# Design review: a minibinder for a Niastella cytochrome c domain-containing protein

Target sequence: MVKKALIMAFLMANSCWLVFAQNNSLAQSMKRGQEVFNATCIVCHKENGQGQPGVYPPLANSDFLLKDSKRAIGIVLNGLNGEITVNGKIYNLDMPAQKQLTDQQVTDVLNFVRNSWGNKSKPVNVKQVIAARK

Starting binder sequence: SLAAAIEMTKMPMAASIILMKLMRAEIMRLERRLRKGGLGRREEREAREDIKELKMVLKMQKKMYKMQKEYLKKMEKELKKEMKKLGLHQ

The site is a helical stretch at the target's N-terminal end, with Lys3 near one end, Arg32 near the other, and hydrophobic Leu6, Phe10, Trp17 and Phe20 between them. The 90-residue binder lays two helices along it.

All structures and binding outcomes here are computed rather than measured. Each step edits the incumbent, the best design so far, and edits carry forward only when they yield a new incumbent.

## 1. Position 36

The edit is glutamate in place of Lys36, a first-helix residue with no lasting target contact. Provided Glu36 is present, the binder's predicted hold stays about the same. Glutamate makes no lasting contact either, which probably explains why reversing the charge matters little.

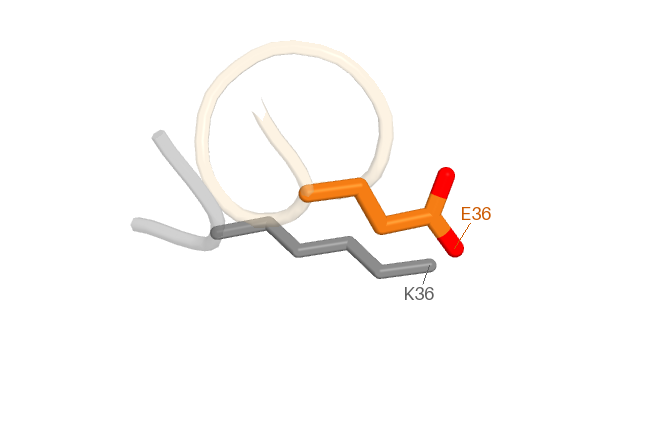
Glutamate (orange) in place of Lys36 (gray), with no target residue, blue in other close-ups, near enough to draw. In every panel, a dashed line is a polar contact in that particular model; the description keeps to bonds found in a majority of the models.

## 2. Position 26

Phenylalanine goes in place of Glu26, which rests against target Val2 and Leu6. Placed in the incumbent, it leaves modelled binding about where it was. The ring keeps both neighbors and reaches target Lys3, apparently to little benefit.

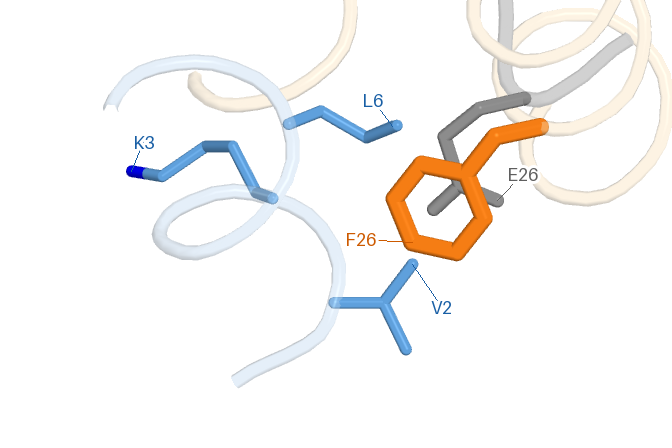
Phenylalanine in place of Glu26, beside target Val2, Lys3 and Leu6.

## 3. Positions 2, 9 and 54

This step puts isoleucine in place of Leu2, aspartate in place of Thr9 and lysine in place of Leu54. Leu2 touches target Gln28, Thr9 hydrogen-bonds to target Trp17, and Leu54 lies against target Lys3 and Leu6. The resulting complex is predicted to be far looser than the incumbent's. No reliable pose emerges. New charges beside hydrophobic target residues may be costly, but the edits cannot be separated.

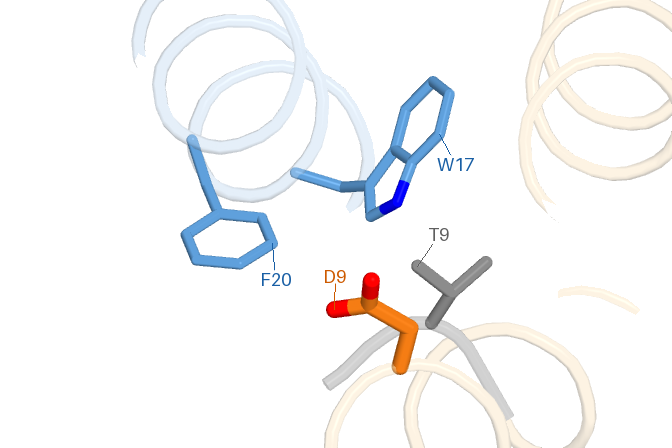
Aspartate in place of Thr9, laid onto the incumbent's pose beside target Trp17 and Phe20.

## 4. Position 75

Isoleucine goes in place of Met75, which grazes target Asn24 from the second helix. The short version: no expected change in binding. Isoleucine only brushes the same residue, suggesting that neither side chain contributes much.

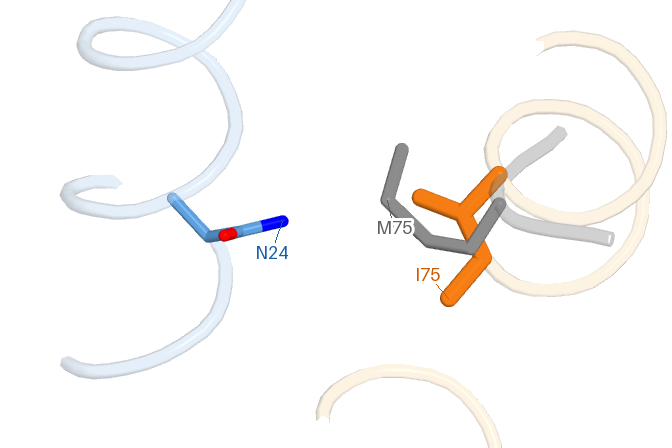
Isoleucine in place of Met75, near target Asn24.

## 5. Positions 53, 64 and 78

The edits are leucine in place of Glu53, alanine in place of Met64 and histidine in place of Glu78. The glutamates form salt bridges with target Lys3 and Arg32 respectively, while Met64 meets target Asn14 and Trp17. Carrying these edits, the modelled complex appears less stable. Its arrangement is uncertain, though removing two acids and shrinking a central side chain could each contribute.

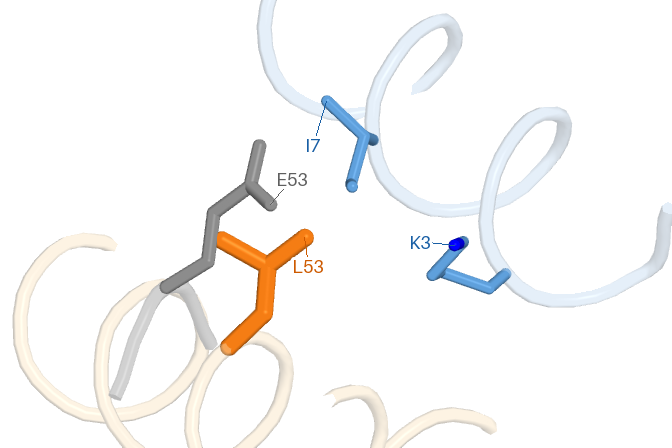
Leucine in place of Glu53, with target Lys3 and Ile7.

## 6. Positions 14, 23 and 71

Methionine goes in place of Ala14, leucine in place of Met23 and asparagine in place of Tyr71. Ala14 has no steady partner, Met23 touches target Leu6, and Tyr71 lies against target Trp17 and Ala21 while hydrogen-bonding to Asn24. With all three present, the binder's hold is expected to stay level.

Met14 remains unengaged, Leu23 keeps target Leu6, and Asn71 retains only target Trp17. Binder Ala5 and Thr9 also lose their contacts. The contacts do not explain why these losses are tolerated.

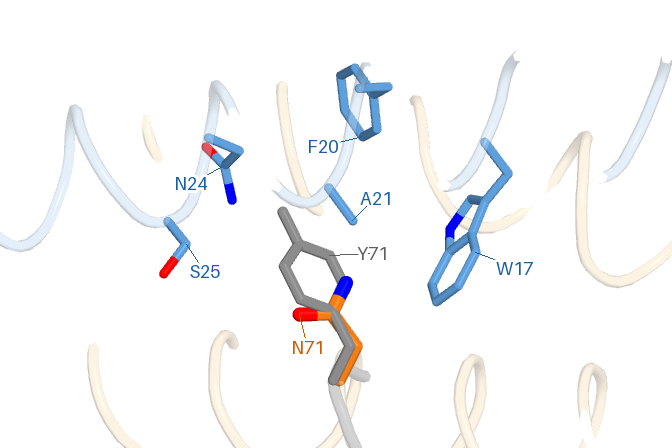
Asparagine in place of Tyr71, with target Trp17, Ala21 and Asn24.

## 7. Positions 50, 64 and 71

This step puts glutamine in place of Asp50, leucine in place of Met64 and methionine in place of Tyr71. Asp50 forms a salt bridge with target Lys3, and the others adjoin target Trp17. The complex bearing these edits is predicted to bind far more weakly. The binder cannot be placed reliably, perhaps because charge pairing and central packing are disturbed together.

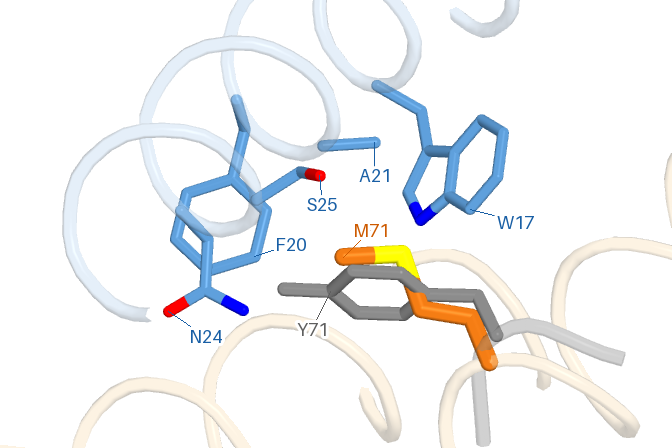
Methionine in place of Tyr71, with target Trp17, Ala21 and Asn24.

## 8. Position 71

The sole edit is lysine in place of Tyr71, the partner of target Trp17, Ala21 and Asn24. The complex formed with Lys71 is predicted to be looser, and its geometry is unresolved. Since asparagine is tolerated in step 6, the trouble may be lysine's charge or flexibility more than the missing ring.

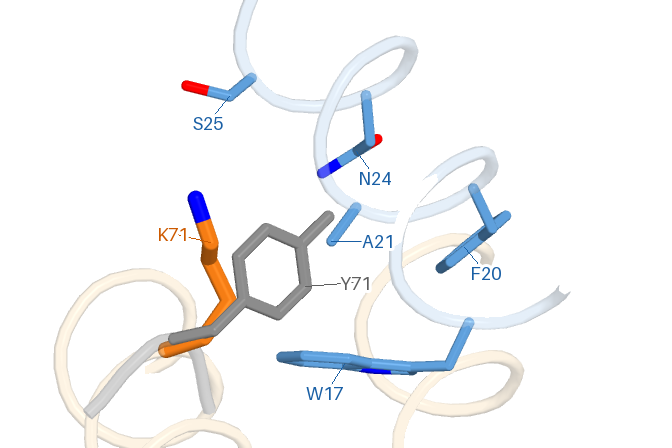
Lysine in place of Tyr71, with target Trp17, Ala21 and Asn24.

## 9. Positions 19, 64 and 71

Isoleucine goes in place of Leu19, asparagine in place of Met64 and valine in place of Tyr71. Leu19 sits against target Ala9 and Phe10, and the other two against target Trp17. In short: much worse predicted binding. There is no dependable pose. Beta-branched isoleucine and valine, together with polar asparagine, may suit these helical packing positions poorly.

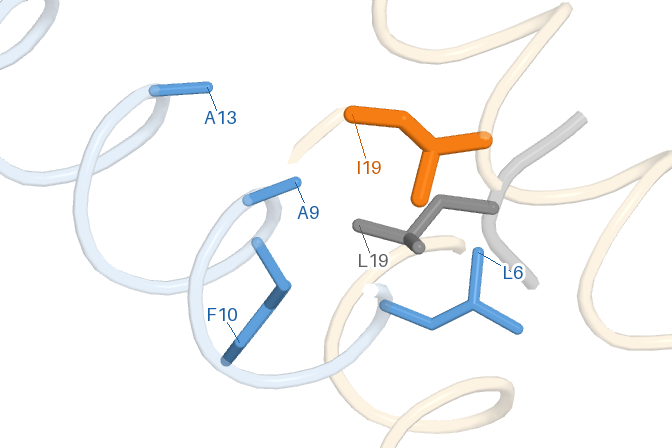
Isoleucine in place of Leu19, among target Leu6, Ala9, Phe10 and Ala13.

## 10. Position 75

The edit is glutamine in place of Met75, which skims target Asn24. Carrying it, the computed complex appears about as stable as before. Gln75 hydrogen-bonds to target Gln28, but binder Leu2 loses that residue and binder Glu78 loses its bridge to target Arg32. Gain and losses may cancel.

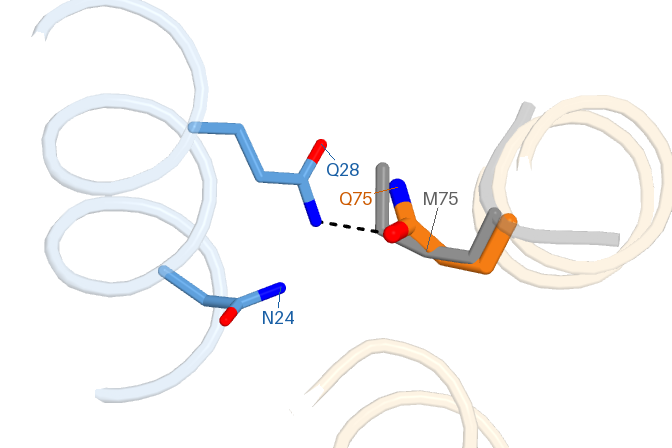
Glutamine in place of Met75, near target Asn24 and Gln28.

## 11. Position 21

Isoleucine goes in place of Lys21, a first-helix residue without a regular target partner. Provided Ile21 is present, the predicted hold remains much the same. Isoleucine finds no partner either, so the position probably lies outside the interface.

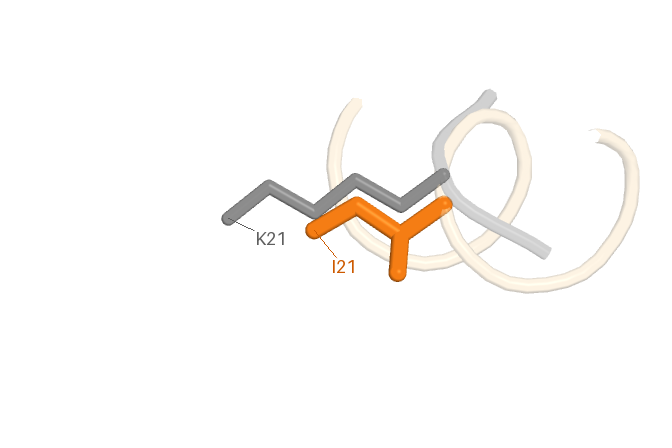
Isoleucine in place of Lys21, with no target residue close enough to show.

## 12. Position 2

Tyrosine goes in place of Leu2, which leans on target Gln28. Introduced into the incumbent, it leaves computed binding essentially unmoved. Tyr2 keeps that contact, while binder Glu78 loses its bridge to target Arg32, again suggesting that this bridge is dispensable.

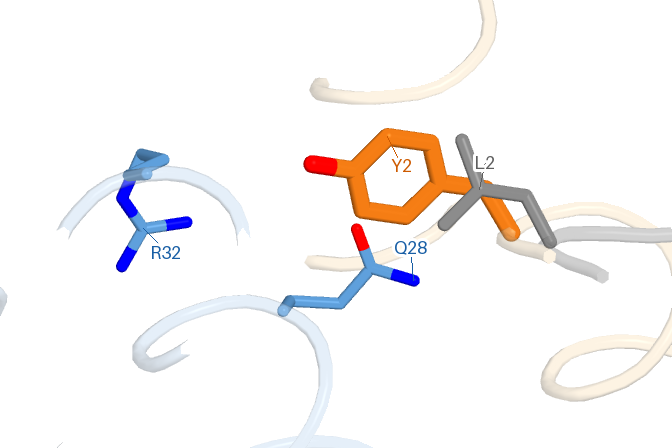
Tyrosine in place of Leu2, near target Gln28 and Arg32.

## 13. Position 60

The edit is tyrosine in place of Met60, a neighbor of target Phe10. The complex formed with Tyr60 is predicted to be about as tight as the incumbent's. The ring meets target Leu11 instead, and the binder's first helix loses contacts at Pro12, Leu19 and Met23. Packing seems rearranged without net gain.

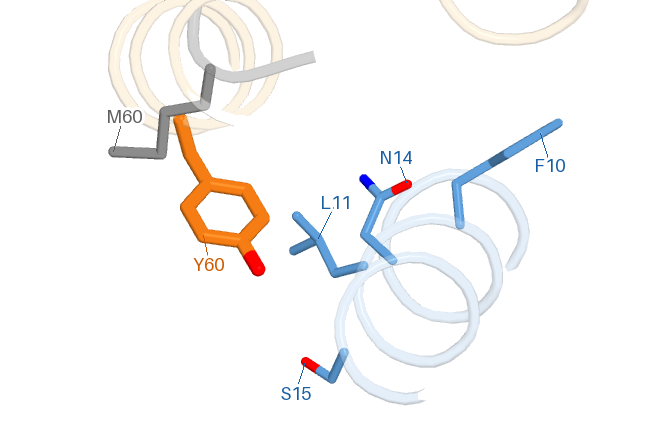
Tyrosine in place of Met60, with target Phe10, Leu11 and Asn14.

## 14. Positions 54, 64 and 78

This step puts glutamate in place of Leu54, phenylalanine in place of Met64 and serine in place of Glu78. Their respective target partners are Lys3 and Leu6, Asn14 and Trp17, and Arg32. The short version: little predicted change.

Glu54 forms a salt bridge with target Lys3, Phe64 keeps only target Asn14, and Ser78 is unengaged. Binder Pro12, Leu19 and Leu22 also shed contacts. The new charge pair may offset these losses.

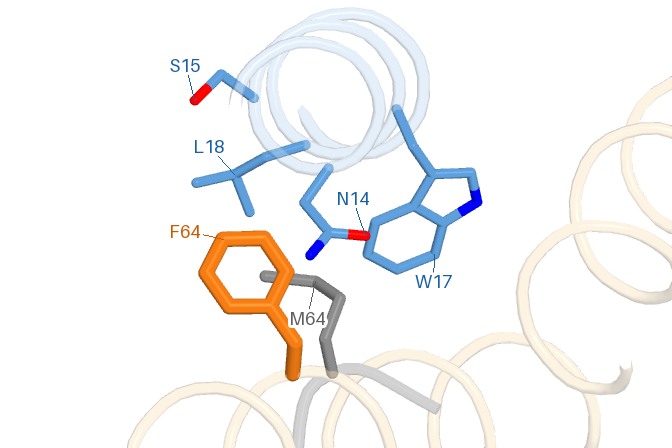
Phenylalanine in place of Met64, with target Asn14, Trp17 and Leu18.

## 15. Positions 5, 50 and 54

Glutamate goes in place of Ala5, histidine in place of Asp50 and methionine in place of Leu54. Ala5 touches target Phe20, and the others adjoin target Lys3. Carrying all three, the modelled complex appears far less stable. No trustworthy pose remains. A charge beside target Phe20 and the removal of an acid beside Lys3 are both plausible causes.

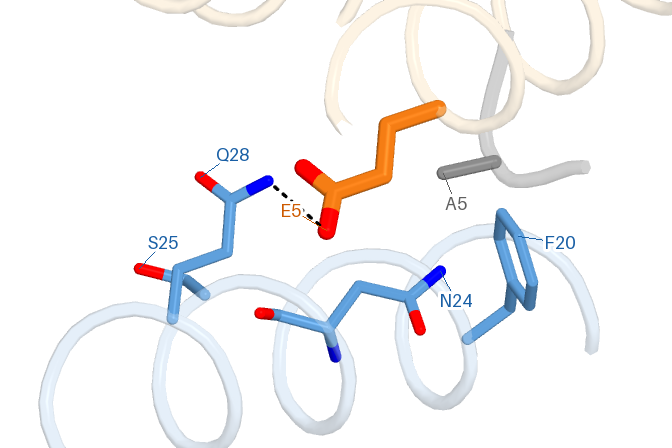
Glutamate in place of Ala5, with target Phe20, Asn24 and Gln28.

## 16. Positions 9, 12 and 61

The edits are tryptophan in place of Thr9, alanine in place of Pro12 and glutamate in place of Gln61. Thr9 and Pro12 touch target Trp17, while Gln61 meets target Phe10 and hydrogen-bonds to Asn14. With these present, the binder's hold is predicted to loosen. The new contacts are uncertain, but crowding at position 9 or charge at 61 could be responsible.

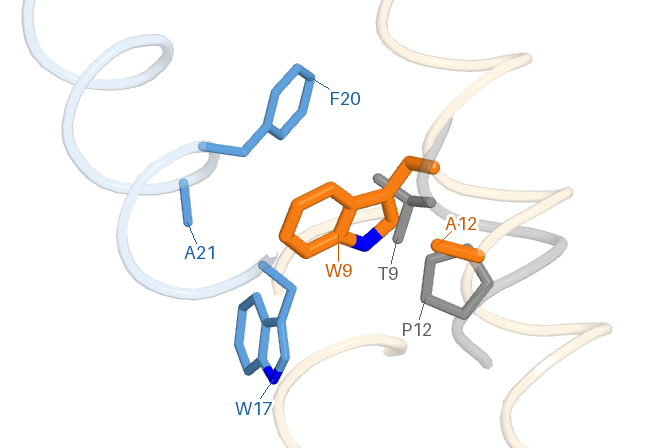
Tryptophan in place of Thr9 and alanine in place of Pro12, with target Trp17, Phe20 and Ala21.

## 17. Position 12

Phenylalanine goes in place of Pro12, whose only target partner is Trp17. Placed in the incumbent, it shifts predicted binding favorably, and this design becomes the new incumbent.

Phe12 spans target Ala13, Cys16 and Trp17. The ring probably covers hydrophobic surface that proline cannot reach. Removing proline, which lacks a backbone hydrogen-bond donor, may also steady the helix, although alanine here does not rescue the combination in step 16.

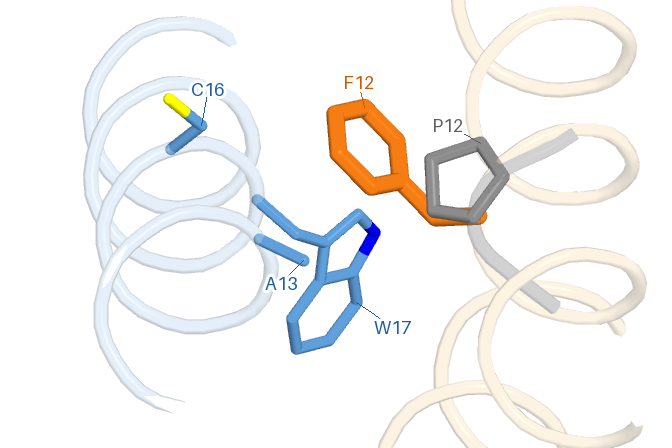
Phenylalanine in place of Pro12, with target Ala13, Cys16 and Trp17.

## 18. Positions 9, 23 and 36

With Phe12 retained, glutamine goes in place of Thr9, leucine in place of Met23 and glutamate in place of Lys36. Thr9 touches and hydrogen-bonds to target Trp17, Met23 meets target Leu6, and Lys36 is unengaged. The resulting complex is predicted to be far tighter, and all three edits enter the incumbent.

Gln9 preserves threonine's interactions and reaches target Phe20. Leu23 stays on target Leu6, and Glu36 has no steady partner. Binder Phe12 trades target Ala13 for Phe20, binder Met67 meets target Trp17, and binder Tyr71 hydrogen-bonds to the backbone of target Ala21. Glutamine's longer reach is a plausible explanation, since the other edits appear in neutral steps, but no variant isolates it.

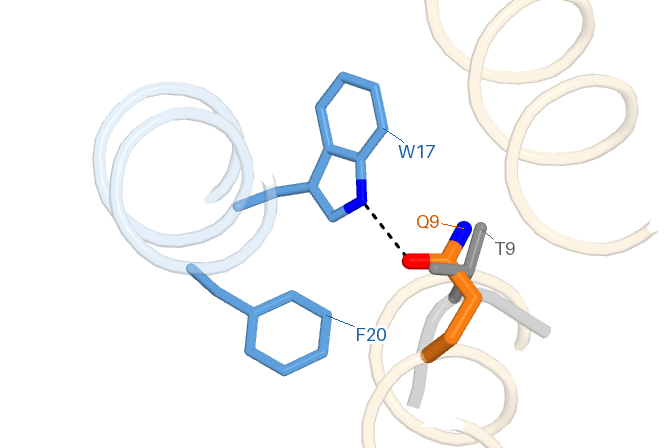
Glutamine in place of Thr9, with target Trp17 and Phe20.

## 19. Positions 64, 71 and 85

This step puts tyrosine in place of Met64, isoleucine in place of Tyr71 and arginine in place of Lys85. Met64 now touches target Asn14, Trp17 and Leu18. Tyr71 rests on target Trp17 and hydrogen-bonds to Ala21, Asn24 and Ser25, while Lys85 forms a salt bridge with target Glu35. In short: worse predicted binding, so the incumbent stays.

Tyr64 adds target Phe10, but Ile71 keeps only target Trp17 and Arg85 scarcely reaches target Glu35. Binder Gln9 also loses its packing. Together, these losses probably outweigh the added contact.

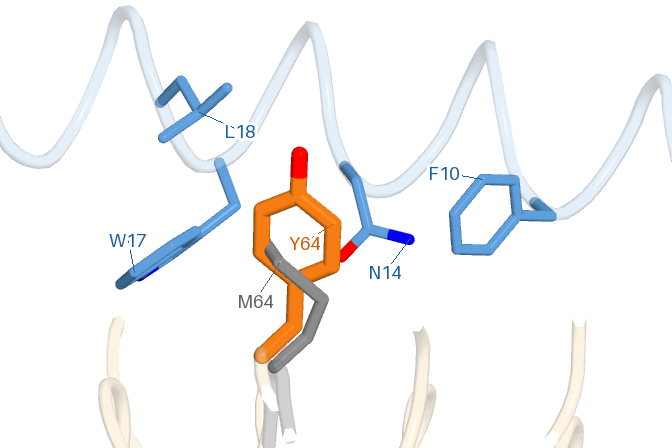
Tyrosine in place of Met64, with target Phe10, Asn14, Trp17 and Leu18.

## What this target wants

The best design comes from step 18. It carries Gln9, Phe12, Leu23 and Glu36, has a confidently modelled interface, and is predicted to bind far better than the start.

Final binder sequence: SLAAAIEMQKMFMAASIILMKLLRAEIMRLERRLREGGLGRREEREAREDIKELKMVLKMQKKMYKMQKEYLKKMEKELKKEMKKLGLHQ

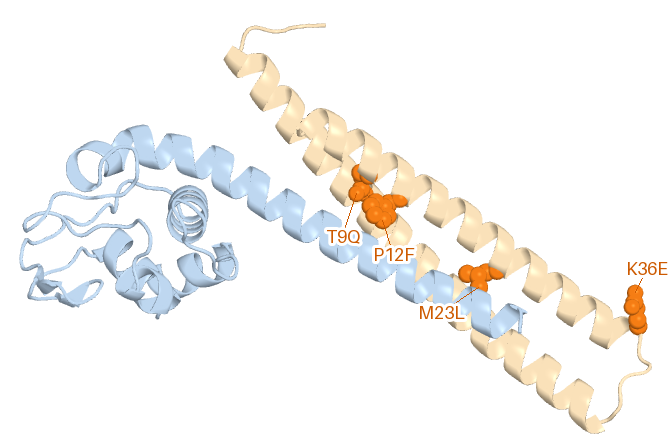
The final complex, with the target pale blue, the binder pale orange and side chains that differ from the start as orange spheres.

The predictions favor close packing around target Trp17 and Phe20. An aromatic ring at binder position 12 has the clearest support. A neutral hydrogen-bonding glutamine at 9 also looks suitable, though its evidence is shared with Leu23 and Glu36. Binder Met64 and Tyr71 supply flexible packing and a hydrogen-bonding ring from the second helix, and no variant replacing either improves predicted binding.

Toward the target's N-terminus, the favored design covers target Leu6 and Phe10 with hydrophobic residues at binder positions 19, 22, 23, 54, 57 and 60. Acids at 50 and 53 pair with target Lys3, and binder Gln61 hydrogen-bonds to target Asn14. Single edits at binder positions 2, 21, 26, 36, 60 and 75 make little difference. The predictions argue against lysine at 71 and, more tentatively because the edits come in groups, against acids at 5, 9 or 61, lysine at 54, and removing the acids that face target Lys3.